Engineer: The target is the ACT domain of Escherichia coli formyltetrahydrofolate deformylase.

Target sequence: VLRTICPDQKGLIARITNICYKHELNIVQNNEFVDHRTGRFFMRTELEGIFNDSTLLADLDSALPEGSVRELNPAGRRR

Starting binder: SERYVNEAFALDDELGITAVLRRVVRLSDDRERAFYTVVVRGRPYRMSVIVPADLSDDEIVDIIYNR

Modelled complex:
Amino acid sequence: VLRTICPDQKGLIARITNICYKHELNIVQNNEFVDHRTGRFFMRTELEGIFNDSTLLADLDSALPEGSVRELNPAGRRR
Amino acid sequence: SERYVNEAFALDDELGITAVLRRVVRLSDDRERAFYTVVVRGRPYRMSVIVPADLSDDEIVDIIYNR
């Protein structure tokens, strides 16, 4: 499961879905929340597929604005 | 309660990515969940976003588009 918190910025959804396409990943579930007061974008993405963690994270880091936090964890944990 | 929308829009012209706002489900007095599909070179990705309740369909599209 990928969790992303970043400054709200135009084009984030397009960039992230394009990266998933590049790595031949499926999105099993994606849930987003926007805090309009702080301008923060929260996203929880459950990914399915075979991928290299380091190359996926490198692409994500390049696509996310500065100040972003992302965390990739094994599936199956719920909040 | 829920409502069906099926409104298509361009999400990113440079990458050639489109999206469809499919349906909106009320979660509470203050929140709804909008289900939308992002299409990347013909591959659909099913997505959802929590938005304030009682937004118009166009306002929801603006929220998605500006992310």

Analyst: All structures and binding effects here are computed, not measured.

Engineer: Binder Ile50 makes a backbone hydrogen bond with target Glu32. What does Ile50 to Glu do?

Analyst: The mutant is predicted to bind more tightly and becomes the baseline. Glu50 keeps the same backbone bond, so the contacts don't explain the gain.

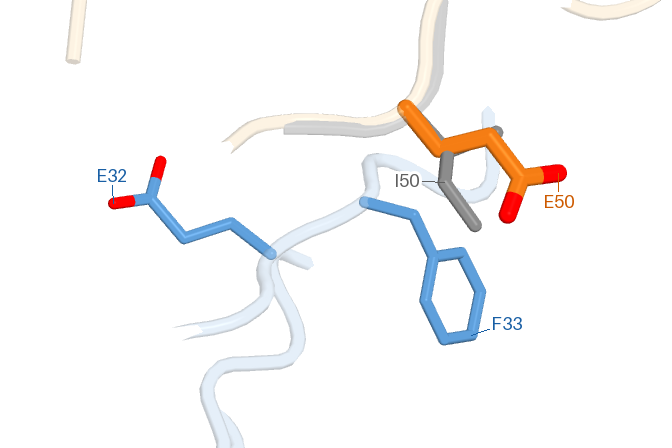
Ile50 to Glu beside target Glu32 and Phe33, with the old side chain gray, the new one orange and target residues blue. Only one of the repeated predictions is pictured each time, with dashes for its possible hydrogen bonds; only those that persist from model to model count as bonds in the text.

Engineer: What about Arg46 to Pro? That binder arginine only grazes target Ile27 and Asn30.

Analyst: Predicted affinity is about the same, so the baseline stays. Proline rests against target Ile27, and the arginine probably contributes little.

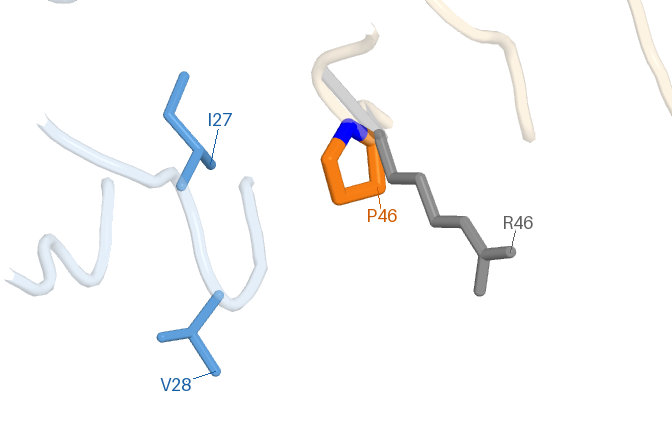
Arg46 to Pro, with target Ile27 and Val28.

Engineer: Binder Tyr36 touches target Ile13 and Glu32 and hydrogen-bonds to the latter. How does Tyr36 to Phe fare?

Analyst: It is expected to reduce affinity sharply. The ring still meets target Ile13 but loses Glu32, and binder Ser48 loses its backbone bond to that glutamate too. The hydroxyl likely anchors this part of the interface.

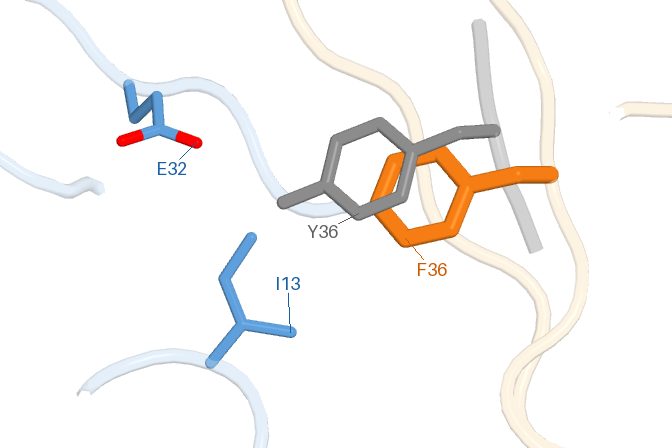
Tyr36 to Phe, with target Ile13 and Glu32.

Engineer: And Val49 to Leu, where the binder's valine lies against target Glu32?

Analyst: Predicted binding hardly changes, and valine stays. Leucine reaches target Phe33 as well, but the extra contact seems to bring no net benefit.

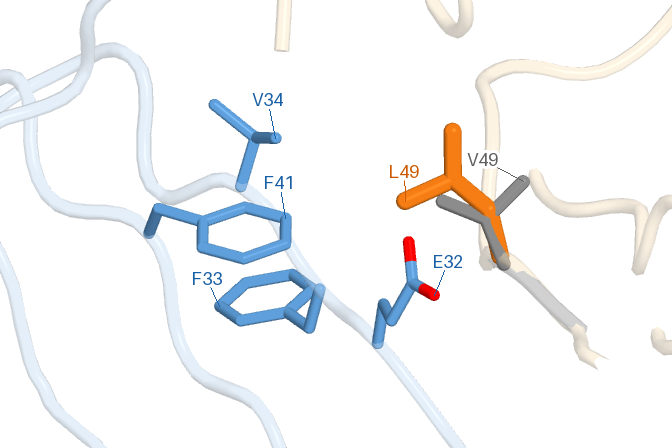
Val49 to Leu, with target Glu32, Phe33, Val34 and Phe41.

Engineer: Binder Val40 sits on Thr17 and Tyr21 of the target helix. What happens with Val40 to Lys?

Analyst: This mutant is predicted to bind more weakly. Lysine keeps target Tyr21 and hydrogen-bonds to Asn18, but leaves Thr17, while binder Arg43 and Tyr45 lose contacts. The new bond probably cannot repay the disturbed packing.

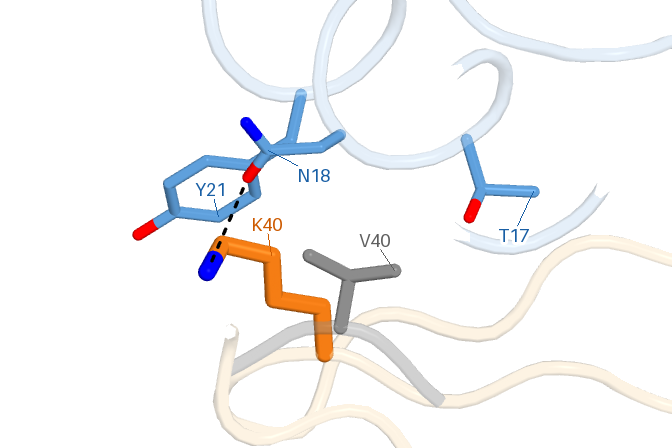
Val40 to Lys, with target Thr17, Asn18 and Tyr21.

Engineer: Binder Val38 also rests on target Thr17. What about Val38 to His?

Analyst: A large drop in affinity is expected. No reliable bound arrangement emerges, so the new contacts are unknown. The larger, more polar ring may not fit against the helix.

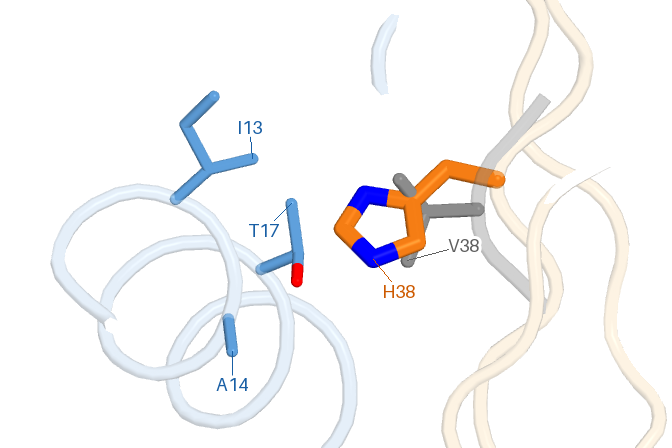
Val38 to His, with target Ile13, Ala14 and Thr17.

Engineer: How about Ile17 to Leu? The binder's isoleucine touches target Ala14 and Asn18.

Analyst: The mutation is expected to reduce affinity. Leucine keeps only target Ala14, and binder Leu11 loses target Ile13. The two side chains are the same size, so the position of the branch probably matters.

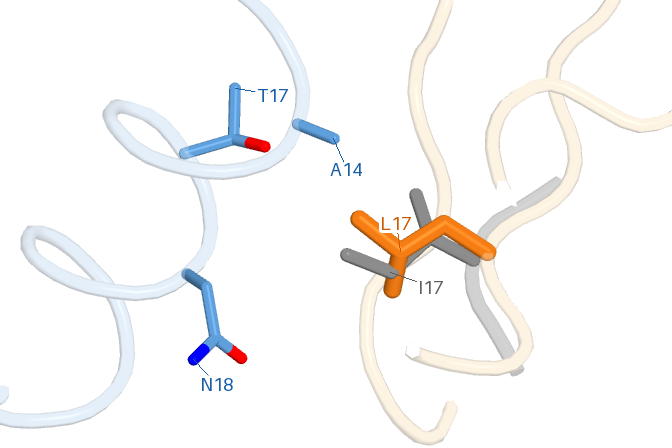
Ile17 to Leu, with target Ala14, Thr17 and Asn18.

Engineer: Binder Met47 contacts target Thr17 and Asn30. What does Met47 to Tyr give?

Analyst: Weaker predicted binding. Tyrosine meets target Ile13, Ile27 and Asn30 and hydrogen-bonds to Thr17. However, binder Tyr36 loses target Ile13, and binder Arg43 loses hydrogen bonds to target Leu25 and Asn26. The rigid ring may make its contacts at other residues' expense.

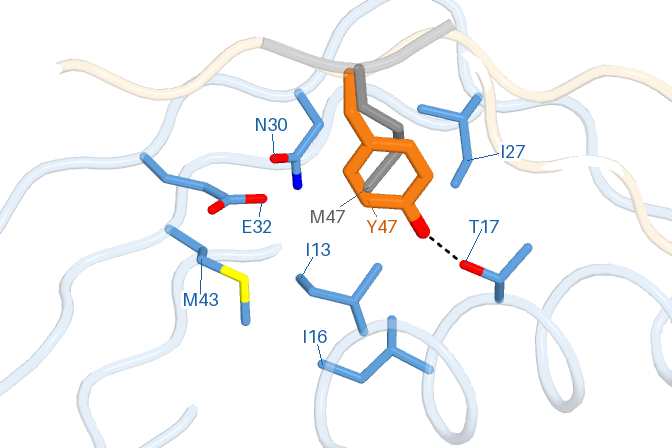
Met47 to Tyr, with target residues including Ile13, Thr17, Ile27 and Asn30.

Engineer: Back at the binder valine on target Thr17, what about Val38 to Lys?

Analyst: It is predicted to bind far more weakly, with no dependable placement on the target. Together with the histidine mutant, this suggests a tight site suited to a small nonpolar side chain.

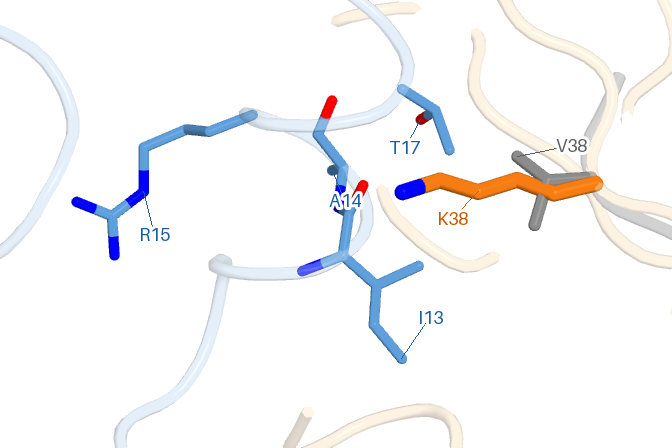
Val38 to Lys, laid onto the earlier design's pose, with target Ile13, Ala14, Arg15 and Thr17.

Engineer: Binder Ser48 pairs its backbone with target Asn30 and Glu32, and also hydrogen-bonds to Asn31 and the Asn30 backbone. How does Ser48 to Leu fare?

Analyst: Expected affinity falls steeply. The backbone pairing survives and leucine touches target Asn31, but the serine's other bonds vanish, as does the bond from binder Arg33 to target Asn31. A small hydroxyl side chain seems to support this polar network.

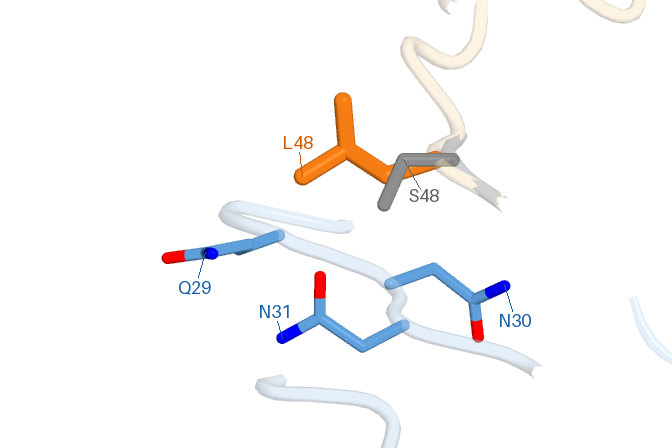
Ser48 to Leu, with target Gln29, Asn30 and Asn31.

Engineer: Binder Tyr45 lies against target Cys20, Tyr21 and Ile27 and hydrogen-bonds to the backbones of Tyr21 and Leu25. What about Tyr45 to Met?

Analyst: The mutant is predicted to bind much more weakly. Methionine keeps those packing partners and adds target Thr17, but lacks the hydrogen bonds. Either the ring or its hydroxyl could be what matters, since this mutation removes both.

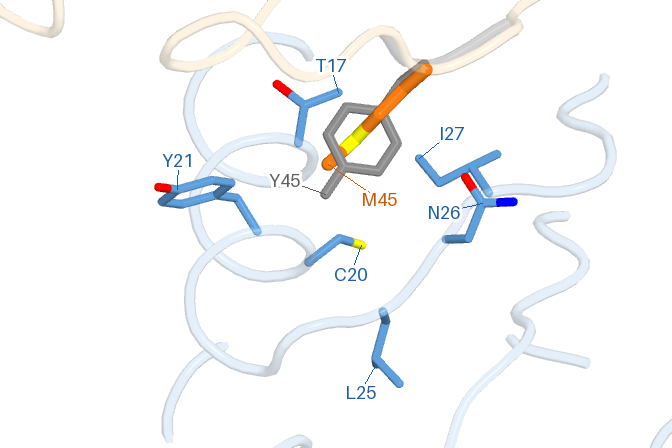
Tyr45 to Met, with target residues including Thr17, Cys20, Tyr21, Leu25 and Ile27.

Engineer: And Leu11 to Asp, where the binder's leucine covers target Ile13 and Ala14?

Analyst: That is expected to reduce affinity greatly. Aspartate makes no lasting contact, and binder Tyr65 and Asn66 lose hydrogen bonds to target Lys10. A short, charged side chain is probably a poor match for this nonpolar patch.

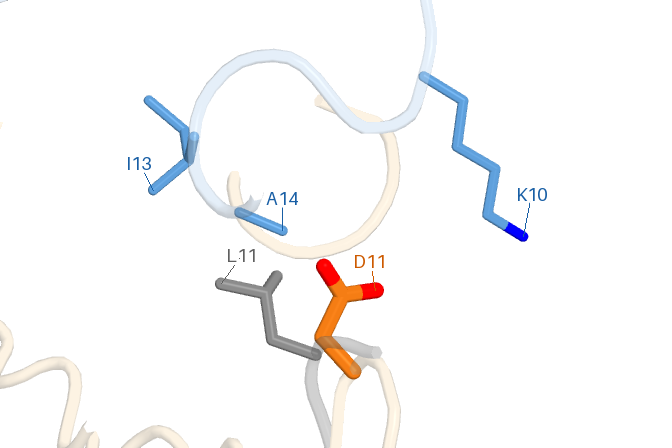
Leu11 to Asp, with target Lys10, Ile13 and Ala14.

Engineer: Binder Val49 still leans on target Glu32. What does Val49 to Gly do?

Analyst: It is expected to enhance affinity, and Gly49 joins Glu50 in the baseline. Glycine only brushes the target, but binder Glu50 gains a hydrogen bond to target Asn31, binder Ser48 gains one to target Asn30, and binder Met47 reaches target Ile27. Some contacts go, including the salt bridge from binder Arg67 to target Asp8. Removing the side chain may let the paired strands settle together better.

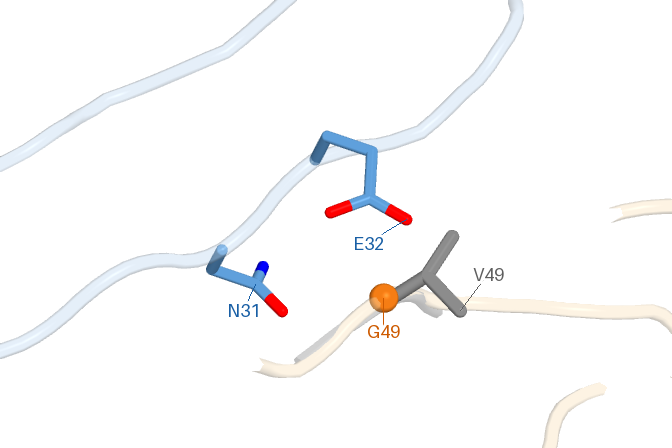
Val49 to Gly, with target Asn31 and Glu32.

Engineer: Binder Tyr45 now touches target Tyr21 and Ile27 and retains its bonds to the target backbone. What about Tyr45 to Phe?

Analyst: Predicted affinity is essentially unchanged, and the baseline keeps tyrosine. Phenylalanine contacts target Cys20, Tyr21 and Ile27 without those bonds. Set beside methionine, this suggests that the aromatic ring matters more than the hydroxyl.

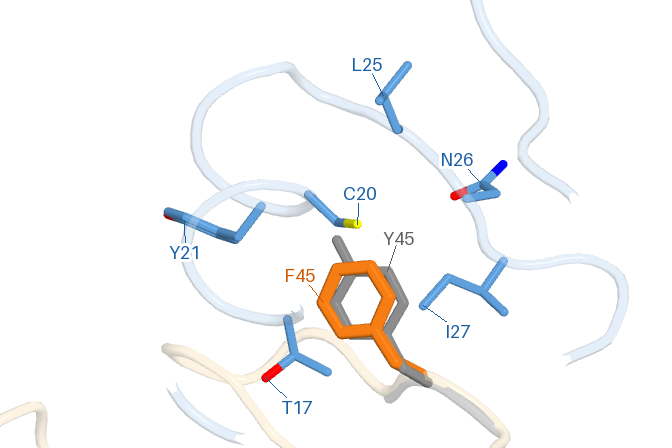
Tyr45 to Phe, with target residues including Cys20, Tyr21, Leu25 and Ile27.

Engineer: In this baseline, binder Leu11 touches just target Ala14. How does Leu11 to Ala fare?

Analyst: Much weaker binding is predicted. Alanine has no stable contact, binder Asp12 loses target Ala14, and binder Leu15 and Ile17 lose target Asn18. Given the aspartate result too, seating this region probably takes nonpolar bulk.

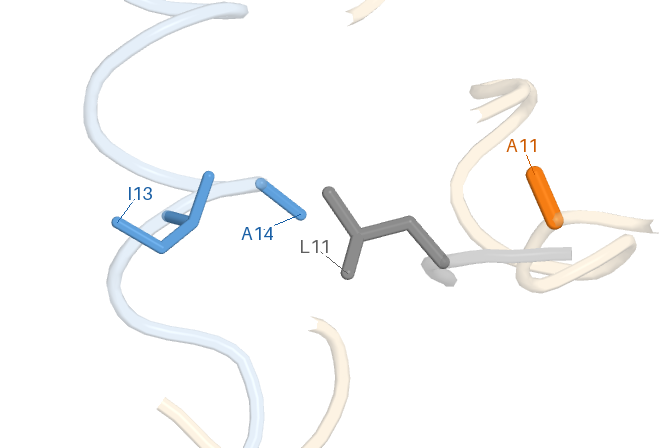
Leu11 to Ala, with target Ile13 and Ala14.

Engineer: What about Val40 to Met, at the binder position on target Thr17 and Tyr21?

Analyst: It is predicted to bind more weakly. Methionine keeps both partners and adds target Asn18, but binder Ile17 loses that asparagine and binder Tyr45 loses its bond to target Tyr21. As with lysine, a longer side chain seems to unsettle its neighbors.

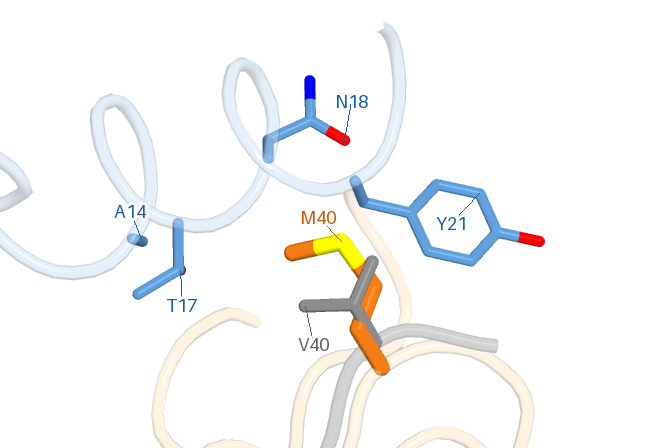
Val40 to Met, with target Ala14, Thr17, Asn18 and Tyr21.

Engineer: Binder Gly49 scarcely meets target Asn31 and Glu32. What happens with Gly49 to Arg?

Analyst: The mutation is expected to reduce affinity severely. Arginine forms a salt bridge with target Glu32, but binder Tyr36 loses its packing against target Ile13 and Glu32. The arginine may compete with that tyrosine for the glutamate.

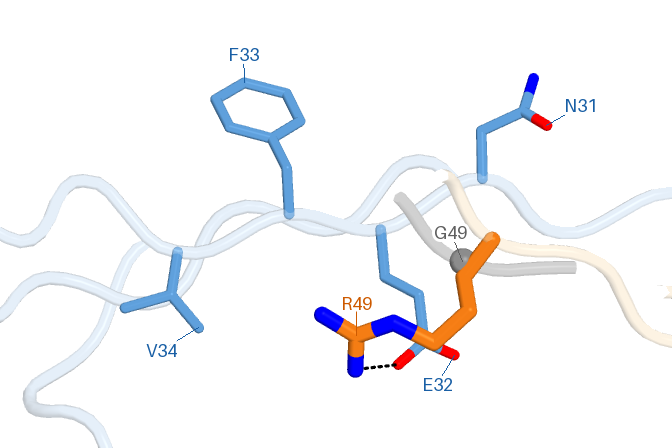
Gly49 to Arg, with target Asn31, Glu32, Phe33 and Val34.

Engineer: Binder Tyr65 lies against target Lys10 and hydrogen-bonds to it. What does Tyr65 to Gln do?

Analyst: Predicted binding stays about level, so tyrosine remains. Glutamine hardly reaches the lysine, while binder Leu11 regains target Ile13. The tyrosine's contact may be dispensable, or its loss may be offset.

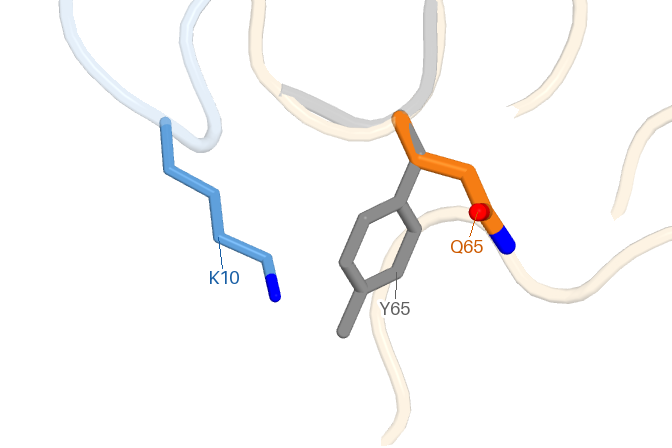
Tyr65 to Gln, with target Lys10.

Engineer: And Tyr45 to Glu, replacing the binder ring on target Tyr21 and Ile27?

Analyst: This mutant is predicted to bind far more weakly, and its position on the target is too uncertain to assign contacts. Losing the ring and placing a charge on a largely nonpolar surface is the likely cause.

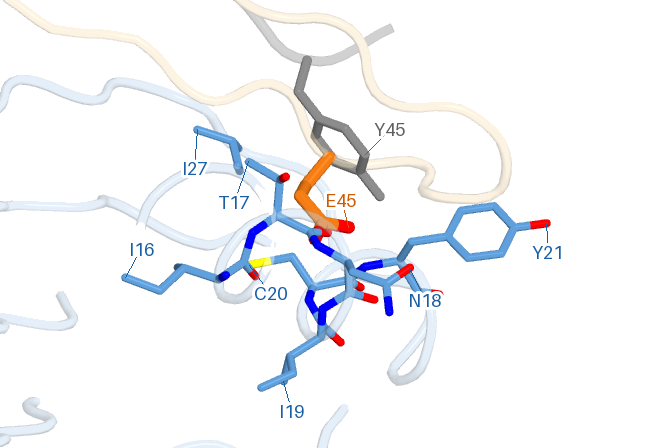
Tyr45 to Glu, laid onto the earlier design's pose, with target residues including Cys20, Tyr21 and Ile27.

Engineer: Which design is best overall?

Analyst: The one carrying Ile50 to Glu and Val49 to Gly. It is predicted to bind far more tightly than the start, with a confidently modelled interface.

Final binder: SERYVNEAFALDDELGITAVLRRVVRLSDDRERAFYTVVVRGRPYRMSGEVPADLSDDEIVDIIYNR

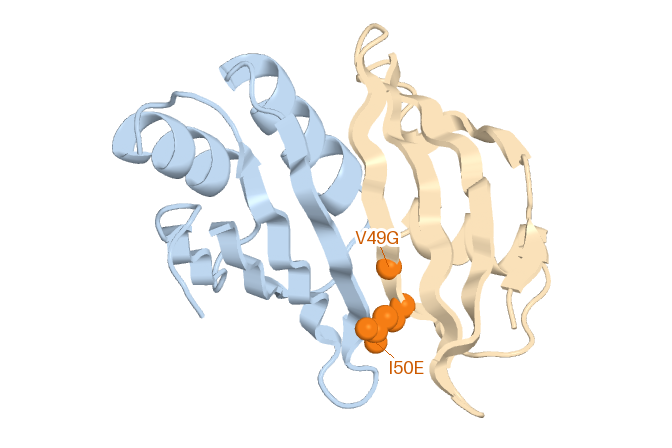
The whole final complex, with the target pale blue, the binder pale orange and the side chains that differ from the start as orange spheres.

Engineer: What does this target want from a binder?

Analyst: The predictions favor a binder strand paired with target Asn30 to Glu32. On the binder, that means a small hydrogen-bonding serine at 48, glycine at 49 and glutamate over isoleucine at 50, with Tyr36 offering its hydroxyl to target Glu32.

Along the target helix, from Ile13 to Tyr21, they favor closely fitted nonpolar binder residues: leucine's bulk at 11, isoleucine's shape at 17, compact valines at 38 and 40, an aromatic ring at 45 and flexible methionine over tyrosine at 47. Binder positions 46 and 65 look more tolerant, though each has only a single mutant as evidence.

They disfavor charges at binder positions 11, 38, 40 and 45, shrinking 11, enlarging 38, 40 or 48, and arginine at 49. Above all, they argue against gaining a new contact at the cost of the packing and hydrogen bonds around it.